Designing an antibody Fv against an Eggerthella sinensis response regulator

A proline marked the middle of the binding site, where a short loop ran into a helix, with charged and hydrophobic side chains on either side. The target was a response regulator transcription factor from Eggerthella sinensis, or possibly one domain of it. All structures and effects on binding described here were a prediction model's educated guesses, and none was measured.

Target sequence: EAPEDAARRLSQSIVARCDEIAAAYALSPRETEVFMLLAQGRTCSFVQEELVLAESTVKTHMSHIYGKLGVSGRQEMMDLLFGESKEKTGA

Starting Fv: VH: QVQLVESGGGVVQPGGSLRLSCAASGFTFSKSPMHWVRQVPGKGLEWVAIIIGLGDLKYYADSVQGRFTISRDNSKKTLFLRMNSLRAEDTAVYYCAKEDNDVQFIAYWGQGTLVTVSS VL: DIQMTQSPSTLSASVGDRVTITCRASQGKLLEIAWYQQKPGKAPKLLIYKNSNLQSGVPSRFSGSGSGTEFTLTITSLQPEDFATYYCQQDSLRQTFGQGTKVEIK

The predicted pose of the binder on its target:
């Protein structure tokens, strides 16, 4: 199996997990785009450039994402993504 | 200025297929979430599908899941909706729609294209 | 999916009246919604976004309020051009619309 094919399958698995989380926690379309980039290890400045958003707007989205997911920051978000999640806050 | 122009509507028999197109201009197409929304004449709005440009995430209304496919060609700035296994209840005006980046809700709509599914 | 239920389905009113339309979500603690106006044969027009913000060019007689699962659209002095159908829409991935509220001439 070619290395690029293995990497593509791993990337698709991460996308599928993010898709499950975004749907389960009712993320908005823009929140999902930001979440997907953050989950793939992208920086806040990368998100700003990629999505053509101001820094304050990205930080607002990050706050809303963390609130919807019931996590306090990036580490807890990553734990949720990979099965070490905290209990969801609210309904 | 944002412009969205739908095409590809028409009359089709039940069980048939159709592909709708939406030509987009005036914004960075590849980085914008794009929607299809439909409306049976005289009835309410029904959201159909979204494609999130980065990562190609796609979500569908339950009523069309498994039958419709949303896709995009970023080089041609064109959004598509492929509709298979069409039913009478799919008869509607189909709108292409774009969110406003700052507002983060649909703010730009095409004029719509009519799909009629009848024998 | 989050279901959006509008009330009333139809509302009869006269020019100058104050009208209120309610939209209730089946779930959603941090949900934000938009309101749209639609006239026959036309695409919908965004009026209110993120519960209470007026879209550019929308008259100030329109206002939105609410949070959590209950939201309202208010028109404080109904004008002839306001006879239309109004829809709420929620901001999650499956951007479901309410079923609509038709505002008719009394």
């Amino acid at each position: 199996e070619a290395p690029e094919d293995a990497a593509r399958r791993l990337s698709q698995s991460i996308v599928a997990r993010c898709d499950e989380i975004a749907a389960a926690y009712a993320l908005s379309p823009r929140e999902t785009e930001v979440f997907m980039l953050l989950a793939q290890g992208r920086t806040c400045s990368f998100v700003q450039e990629e999505l053509v958003l101001a820094e304050s707007t990205v930080k607002t989205h990050m706050s809303h994402i963390y609130g919807k997911l019931g996590v306090s920051g990036r580490q807890e978000m990553m734990d949720l993504l990979f099965g070490e999640s905290k209990e969801k806050t609210g309904a | 200025q944002v412009q969205l122009v739908e095409s590809g509507g028409g009359v089709v028999q039940p069980g048939g297929s159709l592909r709708l197109s939406c030509a987009a201009s005036g914004f960075t197409f590849s980085k914008s979430p794009m929607h299809w929304v439909r409306q049976v004449p005289g009835k309410g709005l029904e959201w159909v599908a979204i494609i999130i440009g980065l990562g190609d995430l796609k979500y569908y209304a339950d009523s069309v899941q498994g039958r419709f496919t949303i896709s995009r060609d970023n080089s041609k700035k064109t959004l598509f909706l492929r509709m298979n296994s069409l039913r009478a209840e799919d008869t509607a005006v189909y709108y292409c729609a774009k969110e406003d980046n700052d507002v983060q809700f649909i703010a730009y709509w095409g004029q719509g294209t009519l799909v009629t599914v009848s024998s | 999916d989050i279901q959006m239920t509008q009330s009333p389905s139809t509302l009869s009113a006269s020019v100058g009246d104050r009208v209120t339309i309610t939209c209730r979500a089946s779930q959603g603690k941090l949900l934000e919604i938009a309101w749209y106006q639609q006239k026959p044969g036309k695409a919908p027009k965004l009026l209110i976004y993120k519960n209470s913000n007026l879209q550019s060019g929308v008259p100030s007689r329109f206002s939105g309020s609410g949070s959590g699962t209950e939201f309202t659209l208010t028109i404080t002095s109904l004008q002839p051009e306001d006879f239309a159908t109004y829809y709420c829409q929620q901001d999650s991935l499956r951007q479901t619309f309410g079923q609509g509220t038709k505002v008719e001439i009394k």

Binder residues are marked HC (heavy chain) or LC (light chain) and numbered sequentially along each chain, without an antibody numbering scheme. Unmarked residues belong to the target. Each variant was built on and compared with the baseline, the best design up to that point.

At the start, HC Pro33, HC Ile50, HC Ile52, HC Glu99 and LC Leu93 surrounded that proline, Pro29. CDR-H2 extended to Asp19 and Met36, CDR-H3 to Arg30 and His61, and CDR-L1 to Gly67 and Lys68.

1. Following LC K29P and LC D91K, the binder was predicted to bind far more weakly. LC Lys29 in CDR-L1 had only grazed the target's C-terminus, while LC Asp91 in CDR-L3 had lain loosely beside Ser28, Pro29 and Lys68. No reliable pose emerged. A positive charge near Lys68 or a proline-constrained loop could have been responsible.

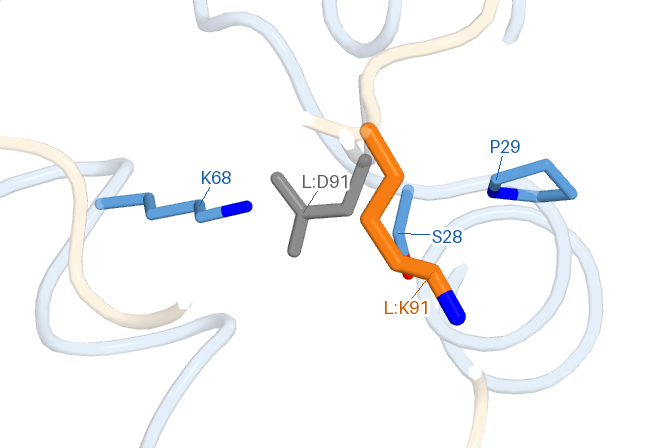
LC D91K beside Ser28, Pro29 and Lys68, with the old side chain gray, the new one orange and target residues blue. These views use one predicted model apiece and draw its polar contacts as dashes; the text goes by what most predictions agree on, which may be fewer bonds.

2. Carrying HC Y59R and LC Q27P, the binder was expected to attach about as firmly as before. In CDR-H2, HC Tyr59 had packed against and hydrogen-bonded to Asp19, and arginine formed a salt bridge instead. LC position 27 hardly engaged the target either way. HC Leu54 gained contacts while LC Leu30 lost some, so the changes may have cancelled. The baseline stayed.

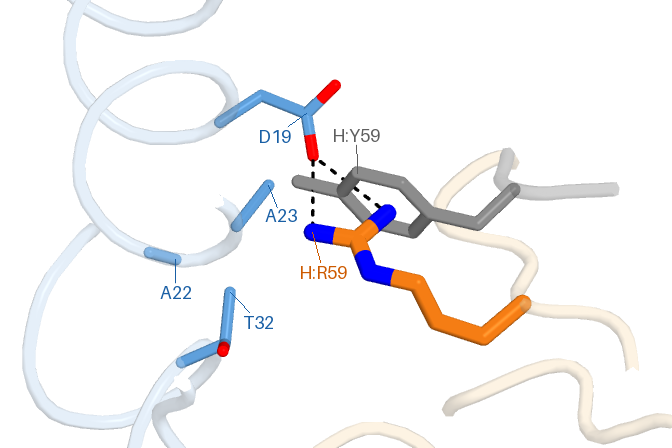
HC Y59R with Asp19, Ala22, Ala23 and Thr32.

3. With LC G28V and LC L93Q, interaction was computed to be strongly disfavoured. LC Gly28 had been peripheral, but LC Leu93 in CDR-L3 had rested against Ala22, Ser28, Pro29 and Thr32, its backbone hydrogen-bonded to that of Leu27. The variant could not be placed with confidence. Glutamine plausibly suited this largely nonpolar patch less well, although losing the flexible glycine may also have mattered.

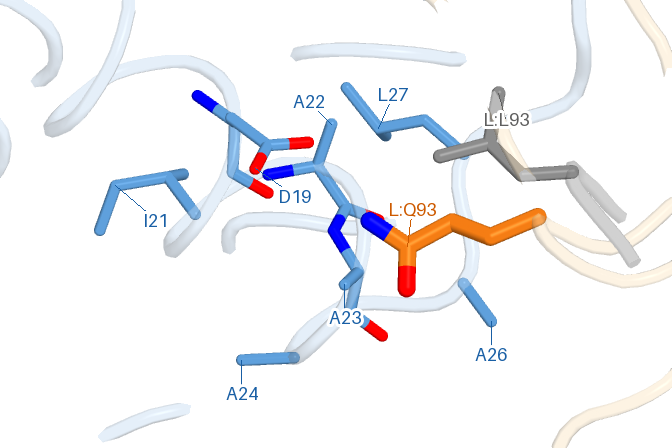
LC L93Q overlaid on the baseline pose, near Ala22, Ala23, Ala26 and Leu27.

4. Following HC D56G, HC L57N, LC K29L and LC S92T, predicted binding was much stronger. HC Asn57 hydrogen-bonded to Asp19, replacing leucine's packing on Asp19 and Met36, while HC position 56 stayed clear of the target. LC Leu29 brushed Gly67 and Lys68, and LC Thr92 kept serine's contact with Ala26. Elsewhere, the HC Leu54 backbone bonded to Glu33, HC Asn101 bonded to the Val52 backbone, and LC Leu30 reached His64. Better polar pairing may have helped, but no substitution was isolated. This became the baseline.

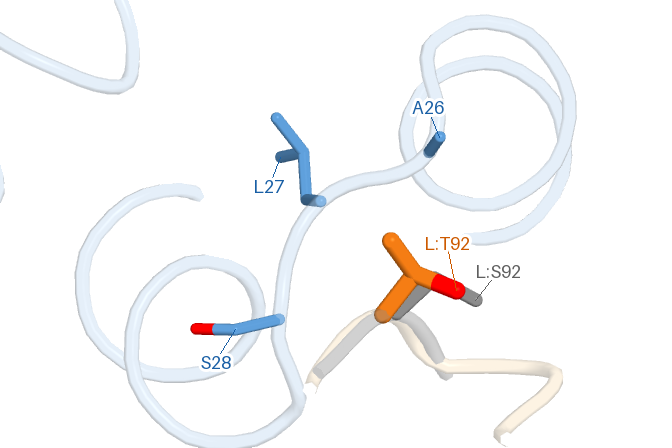
LC S92T with Ala26, Leu27 and Ser28.

5. Carrying HC N57D and LC L93A, the binder was expected to attach far less firmly. No dependable pose was found, but both substitutions had plausible costs. Aspartate put a negative charge where HC Asn57 had bonded to Asp19, and alanine removed most of the side chain that had covered Ala22, Ser28 and Thr32.

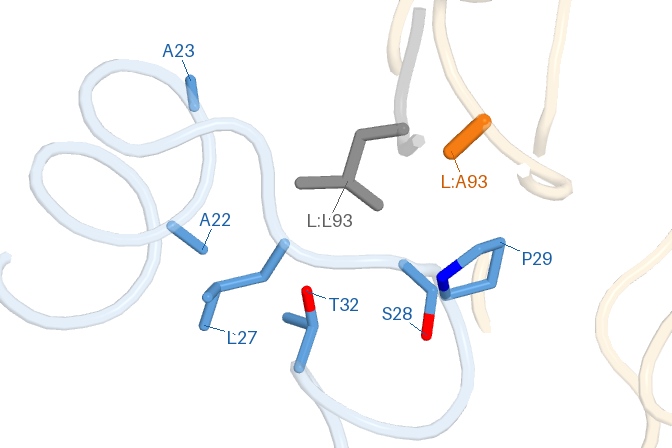
LC L93A overlaid on the baseline pose, near Ala22, Ser28, Pro29 and Thr32.

6. In the variant with HC K31Q, HC G53A, HC Y59G and LC L30M, modelled interaction was disfavoured. HC Gln31 in CDR-H1 remained marginal, HC Ala53 kept the backbone bond to Glu33, and LC Met30 covered His64, Gly67 and Lys68 as leucine had. The likeliest costs were that HC Gly59 no longer reached Asp19 and that HC Asn101 lost its bond to Val52.

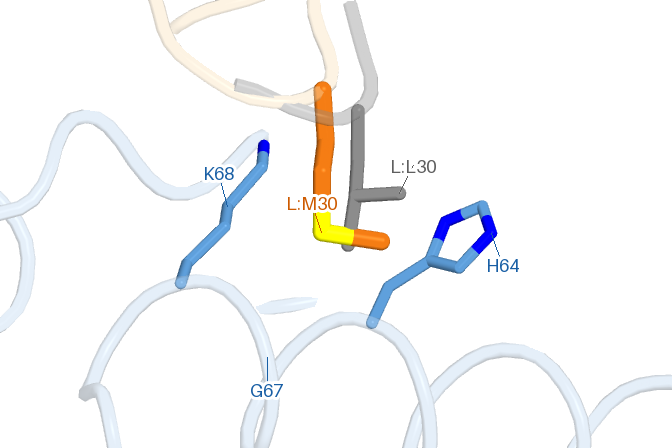
LC L30M with His64, Gly67 and Lys68.

7. Following LC L29I and LC D91H, the binder was predicted to bind far more weakly, and its pose was uncertain. LC Leu29 had only skimmed Gly67 and Lys68, and LC Asp91 likewise Ser28 and Pro29. Such light contacts did not explain so large a loss.

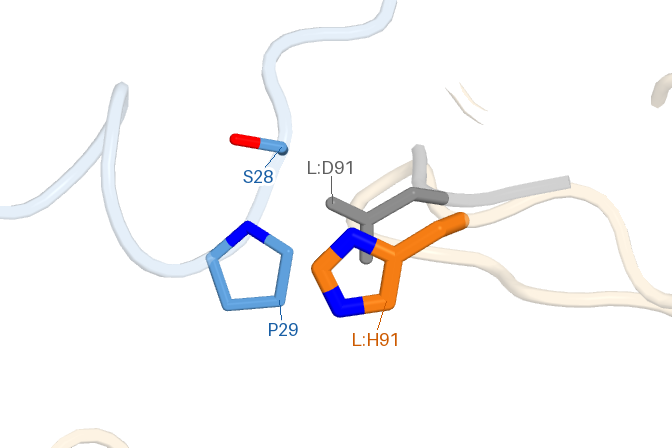
LC D91H with Ser28 and Pro29.

8. Carrying HC I52L and HC G55Y, the binder was expected to attach more firmly. HC Leu52 settled against Pro29, Thr32 and Glu33, which isoleucine had only brushed in the baseline. HC Tyr55, replacing a glycine with no lasting contact, packed on Val15 and Met36 and hydrogen-bonded to Gln40. Tyrosine seemed well suited to a hydrophobic patch with a polar rim, though either substitution could have contributed. Both were carried forward.

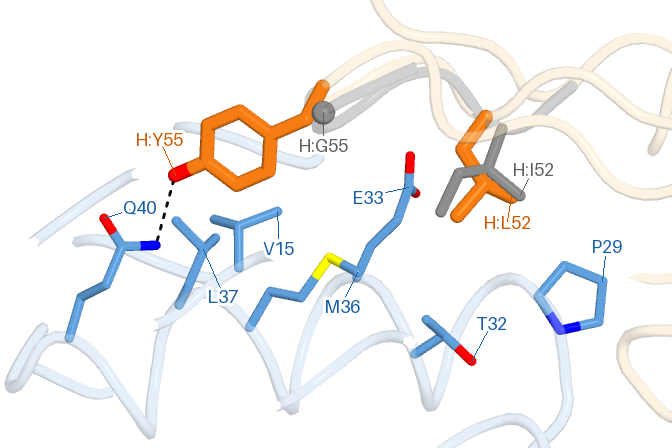
HC I52L and HC G55Y with Val15, Pro29, Thr32, Glu33, Met36 and Gln40.

9. With HC P33V and LC D91Y, computed interaction was essentially unaffected. HC Val33 gave up proline's packing on Arg30, whereas LC Tyr91 packed on Pro29 more closely than aspartate had. LC Glu32 gained a salt bridge to Lys68, but LC Leu29 and LC Leu30 lost their packing there. A large side chain could evidently fit at LC position 91, at least in this pairing. The baseline was unchanged.

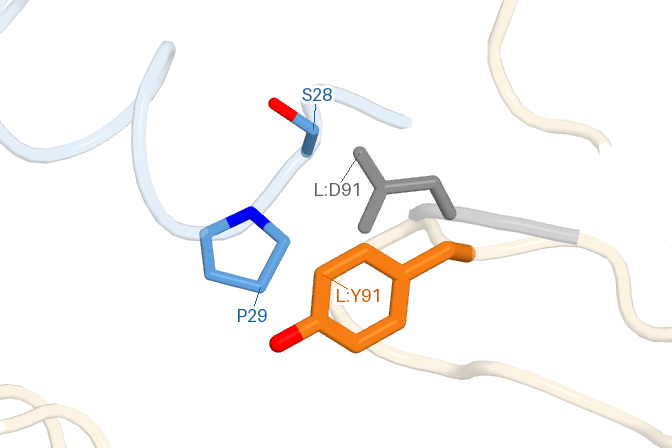
LC D91Y with Ser28 and Pro29.

10. Following HC I50V, HC Y55H, LC T92I and LC L93Y, predicted binding was far weaker. All of the replaced residues had touched the target: HC Ile50 at Pro29, HC Tyr55 at Val15, Met36 and Gln40, LC Thr92 at Ala26, and LC Leu93 from Ala22 to Thr32. Smaller HC side chains may have left gaps and larger LC ones caused crowding, but without a trustworthy pose the cause remained open.

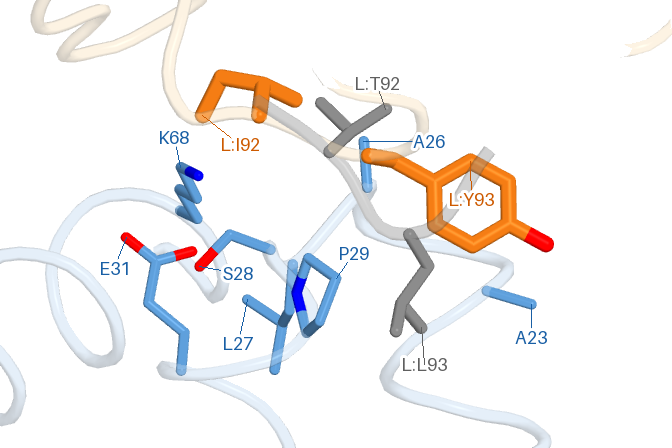
LC L93Y and LC T92I with Ala23, Ala26, Leu27, Ser28 and Pro29.

11. Carrying HC P33M, HC L54E, LC D91G and LC L93F, the binder was expected to attach less firmly. HC Met33 extended its packing from Arg30 to Pro29 and Glu33, and LC Gly91 remained marginal. HC Glu54, however, lost leucine's contact with Leu37 and brought a like charge close to Glu50. LC Phe93 reached Ala23 but left Ser28 and Thr32. Repulsion and a poorer fit may have outweighed the gains.

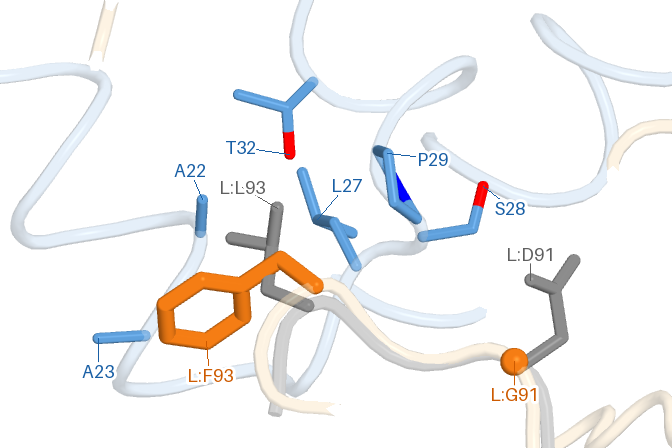
LC L93F and LC D91G with Ala22, Ala23, Ser28, Pro29 and Thr32.

12. In the HC L54F and LC L29I variant, modelled interaction was disfavoured. HC Phe54 reached Phe46 and kept Leu37 and Glu50, but stopped packing on Glu33, although its backbone bond survived. LC Ile29 held Lys68 more loosely than leucine had. HC Leu52 also lost Thr32, and LC Leu93 lost Ser28, suggesting that the bulky ring may have unsettled the central packing.

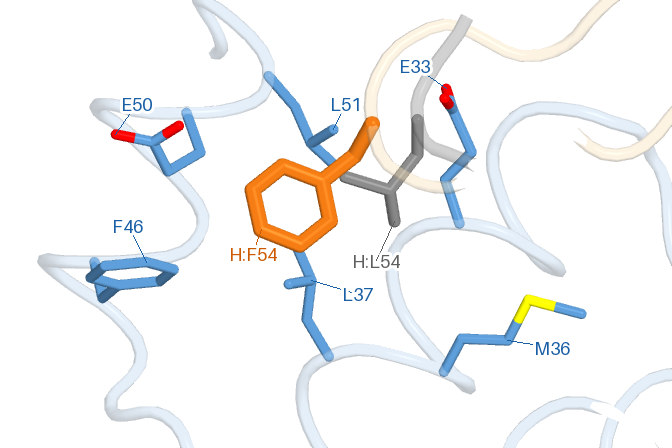
HC L54F with Glu33, Leu37, Phe46 and Glu50.

13. Following HC E99Q and HC N101W in CDR-H3, the binder was predicted to bind more weakly. HC Gln99 packed on Pro29, which glutamate had only grazed. HC Trp101 lay against Arg30 and Leu51, but lacked asparagine's hydrogen bonds to Arg30 and the Val52 backbone. The added bulk apparently did not compensate for those bonds.

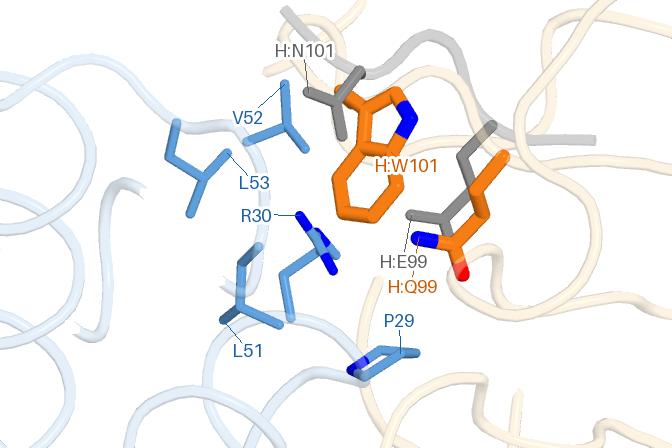
HC N101W and HC E99Q with Pro29, Arg30, Leu51 and Val52.

14. Carrying LC L30G and LC D91L, the binder was expected to attach far less firmly. LC Leu91 fitted more closely against Ser28 and Pro29, but LC Gly30 abandoned His64, Gly67 and Lys68. HC Leu52 also slipped from Thr32, and HC Asn57 from Asp19. Losing the hydrophobic support from CDR-L1 may have loosened the whole interface.

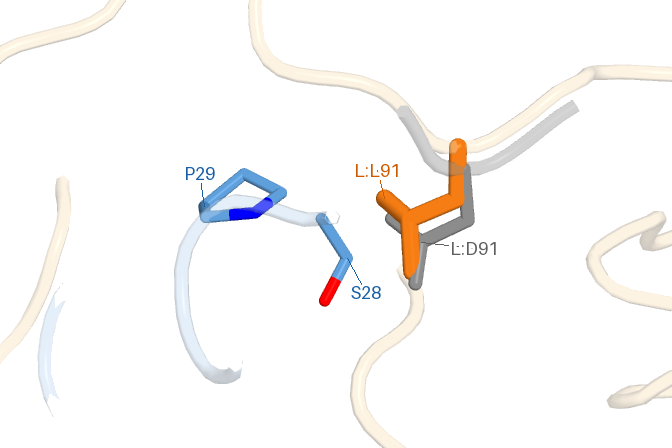
LC D91L with Ser28 and Pro29.

15. With LC L29N, LC L30N, LC D91W and LC L93I, computed interaction was strongly disfavoured. The asparagines retained little of the leucines' packing, with only LC Asn30 still resting on Lys68. LC Trp91 packed on Pro29, while LC Ile93 kept Pro29 and the Leu27 backbone bond but lost Ala22, Ser28 and Thr32. HC Asn101 lost its hydrogen bonds as well. Extra contact with Pro29 seemed a poor exchange for these losses.

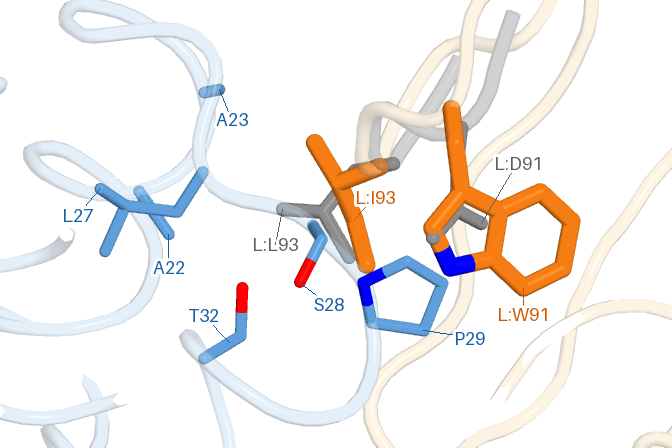
LC L93I and LC D91W with Ala22, Ser28, Pro29 and Thr32.

16. Following HC P33I and HC Q104S, predicted binding was stronger. HC Ile33 packed on Pro29 and Glu33 as well as Arg30. The shorter HC Ser104 preserved glutamine's contact with Arg30 and hydrogen bond to His61. HC Asp102 now bonded to Thr57 and the Ala54 backbone, perhaps because CDR-H3 could sit closer. Although the bond from HC Asn57 to Asp19 and some LC packing were lost, the pair entered the baseline.

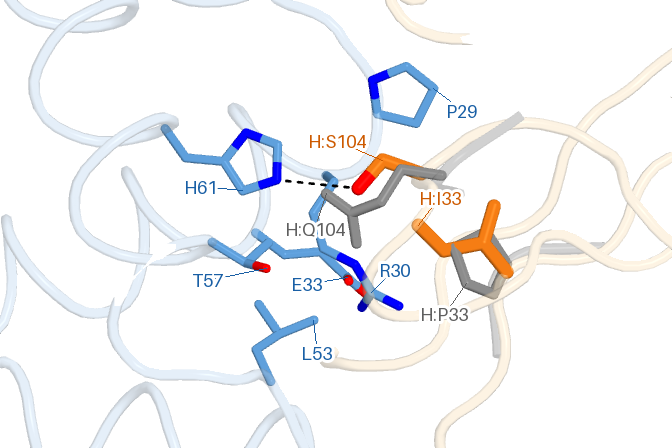
HC Q104S and HC P33I with Pro29, Arg30, Glu33, Thr57 and His61.

17. Carrying HC K31W, HC I33Q, HC L54M and LC L93Q, the binder was expected to attach far less firmly. HC Trp31 traded lysine's bond to the Glu50 backbone for packing on Val52, and HC Met54 largely reproduced leucine's contacts. HC Gln33 and LC Gln93 hydrogen-bonded to Glu33 and Thr32 respectively, but both left Pro29. CDR-H3 lost its bonds to Val52, Ala54 and Thr57, and LC Asp91 approached the like-charged Glu31. Polar bonds appeared to be poor replacements for packing around the proline.

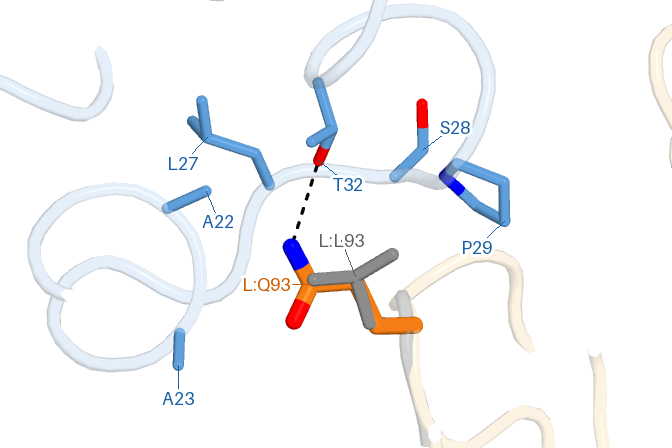
LC L93Q with Ala22, Leu27, Pro29 and Thr32.

18. In the HC N101R and LC T92S variant, modelled interaction was about the same. HC Arg101 lost the bond to Arg30 but kept the one to the Val52 backbone, adding packing on Val52 and Leu53. LC Ser92 still touched Ala26. HC Asn57 regained Asp19, while HC Asp102 lost its bonds to Ala54 and Thr57. These exchanges seemed to balance, and the baseline stood.

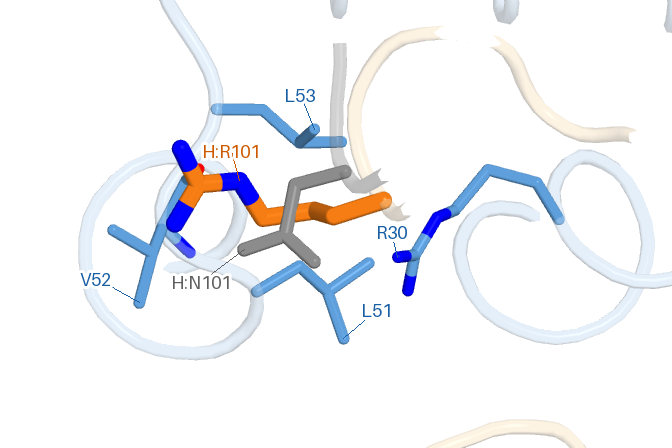
HC N101R with Arg30, Leu51, Val52 and Leu53.

The best design overall was variant 16, which had a confidently modelled interface and was predicted to bind far more strongly than the starting Fv. It carried HC P33I, I52L, G55Y, D56G, L57N and Q104S, together with LC K29L and S92T.

Final Fv: VH: QVQLVESGGGVVQPGGSLRLSCAASGFTFSKSIMHWVRQVPGKGLEWVAIILGLYGNKYYADSVQGRFTISRDNSKKTLFLRMNSLRAEDTAVYYCAKEDNDVSFIAYWGQGTLVTVSS VL: DIQMTQSPSTLSASVGDRVTITCRASQGLLLEIAWYQQKPGKAPKLLIYKNSNLQSGVPSRFSGSGSGTEFTLTITSLQPEDFATYYCQQDTLRQTFGQGTKVEIK

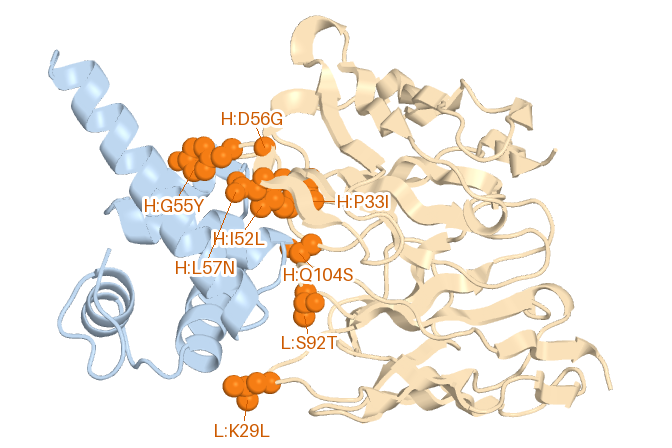
The final complex, with the target pale blue, the binder pale orange and side chains that differ from the start as orange spheres.

Because substitutions always came in groups, the preferences at individual positions remained inferences. The predictions favoured aliphatic packing around Pro29, supplied by HC Ile33, HC Ile50, HC Leu52 and LC Leu93. Every variant that replaced LC Leu93 fared worse. They also favoured HC Leu54 against Glu33 and Leu37, HC Tyr55 across Val15, Met36 and Gln40, and a hydrophobic LC residue 30 beside Gly67 and Lys68.

Around this core, the predictions favoured polar partners: tyrosine or arginine at HC position 59 for Asp19, asparagine or arginine at HC position 101 for the Val52 backbone, HC Asp102 for Ala54 and Thr57, and HC Ser104 for His61. They argued against acidic side chains facing Asp19 or Glu50, glutamine in place of the packing around Pro29, glycine at HC position 59 or LC position 30, and aromatic bulk that displaced existing contacts. LC Asp91 was best left alone, since only the variant with tyrosine there held level.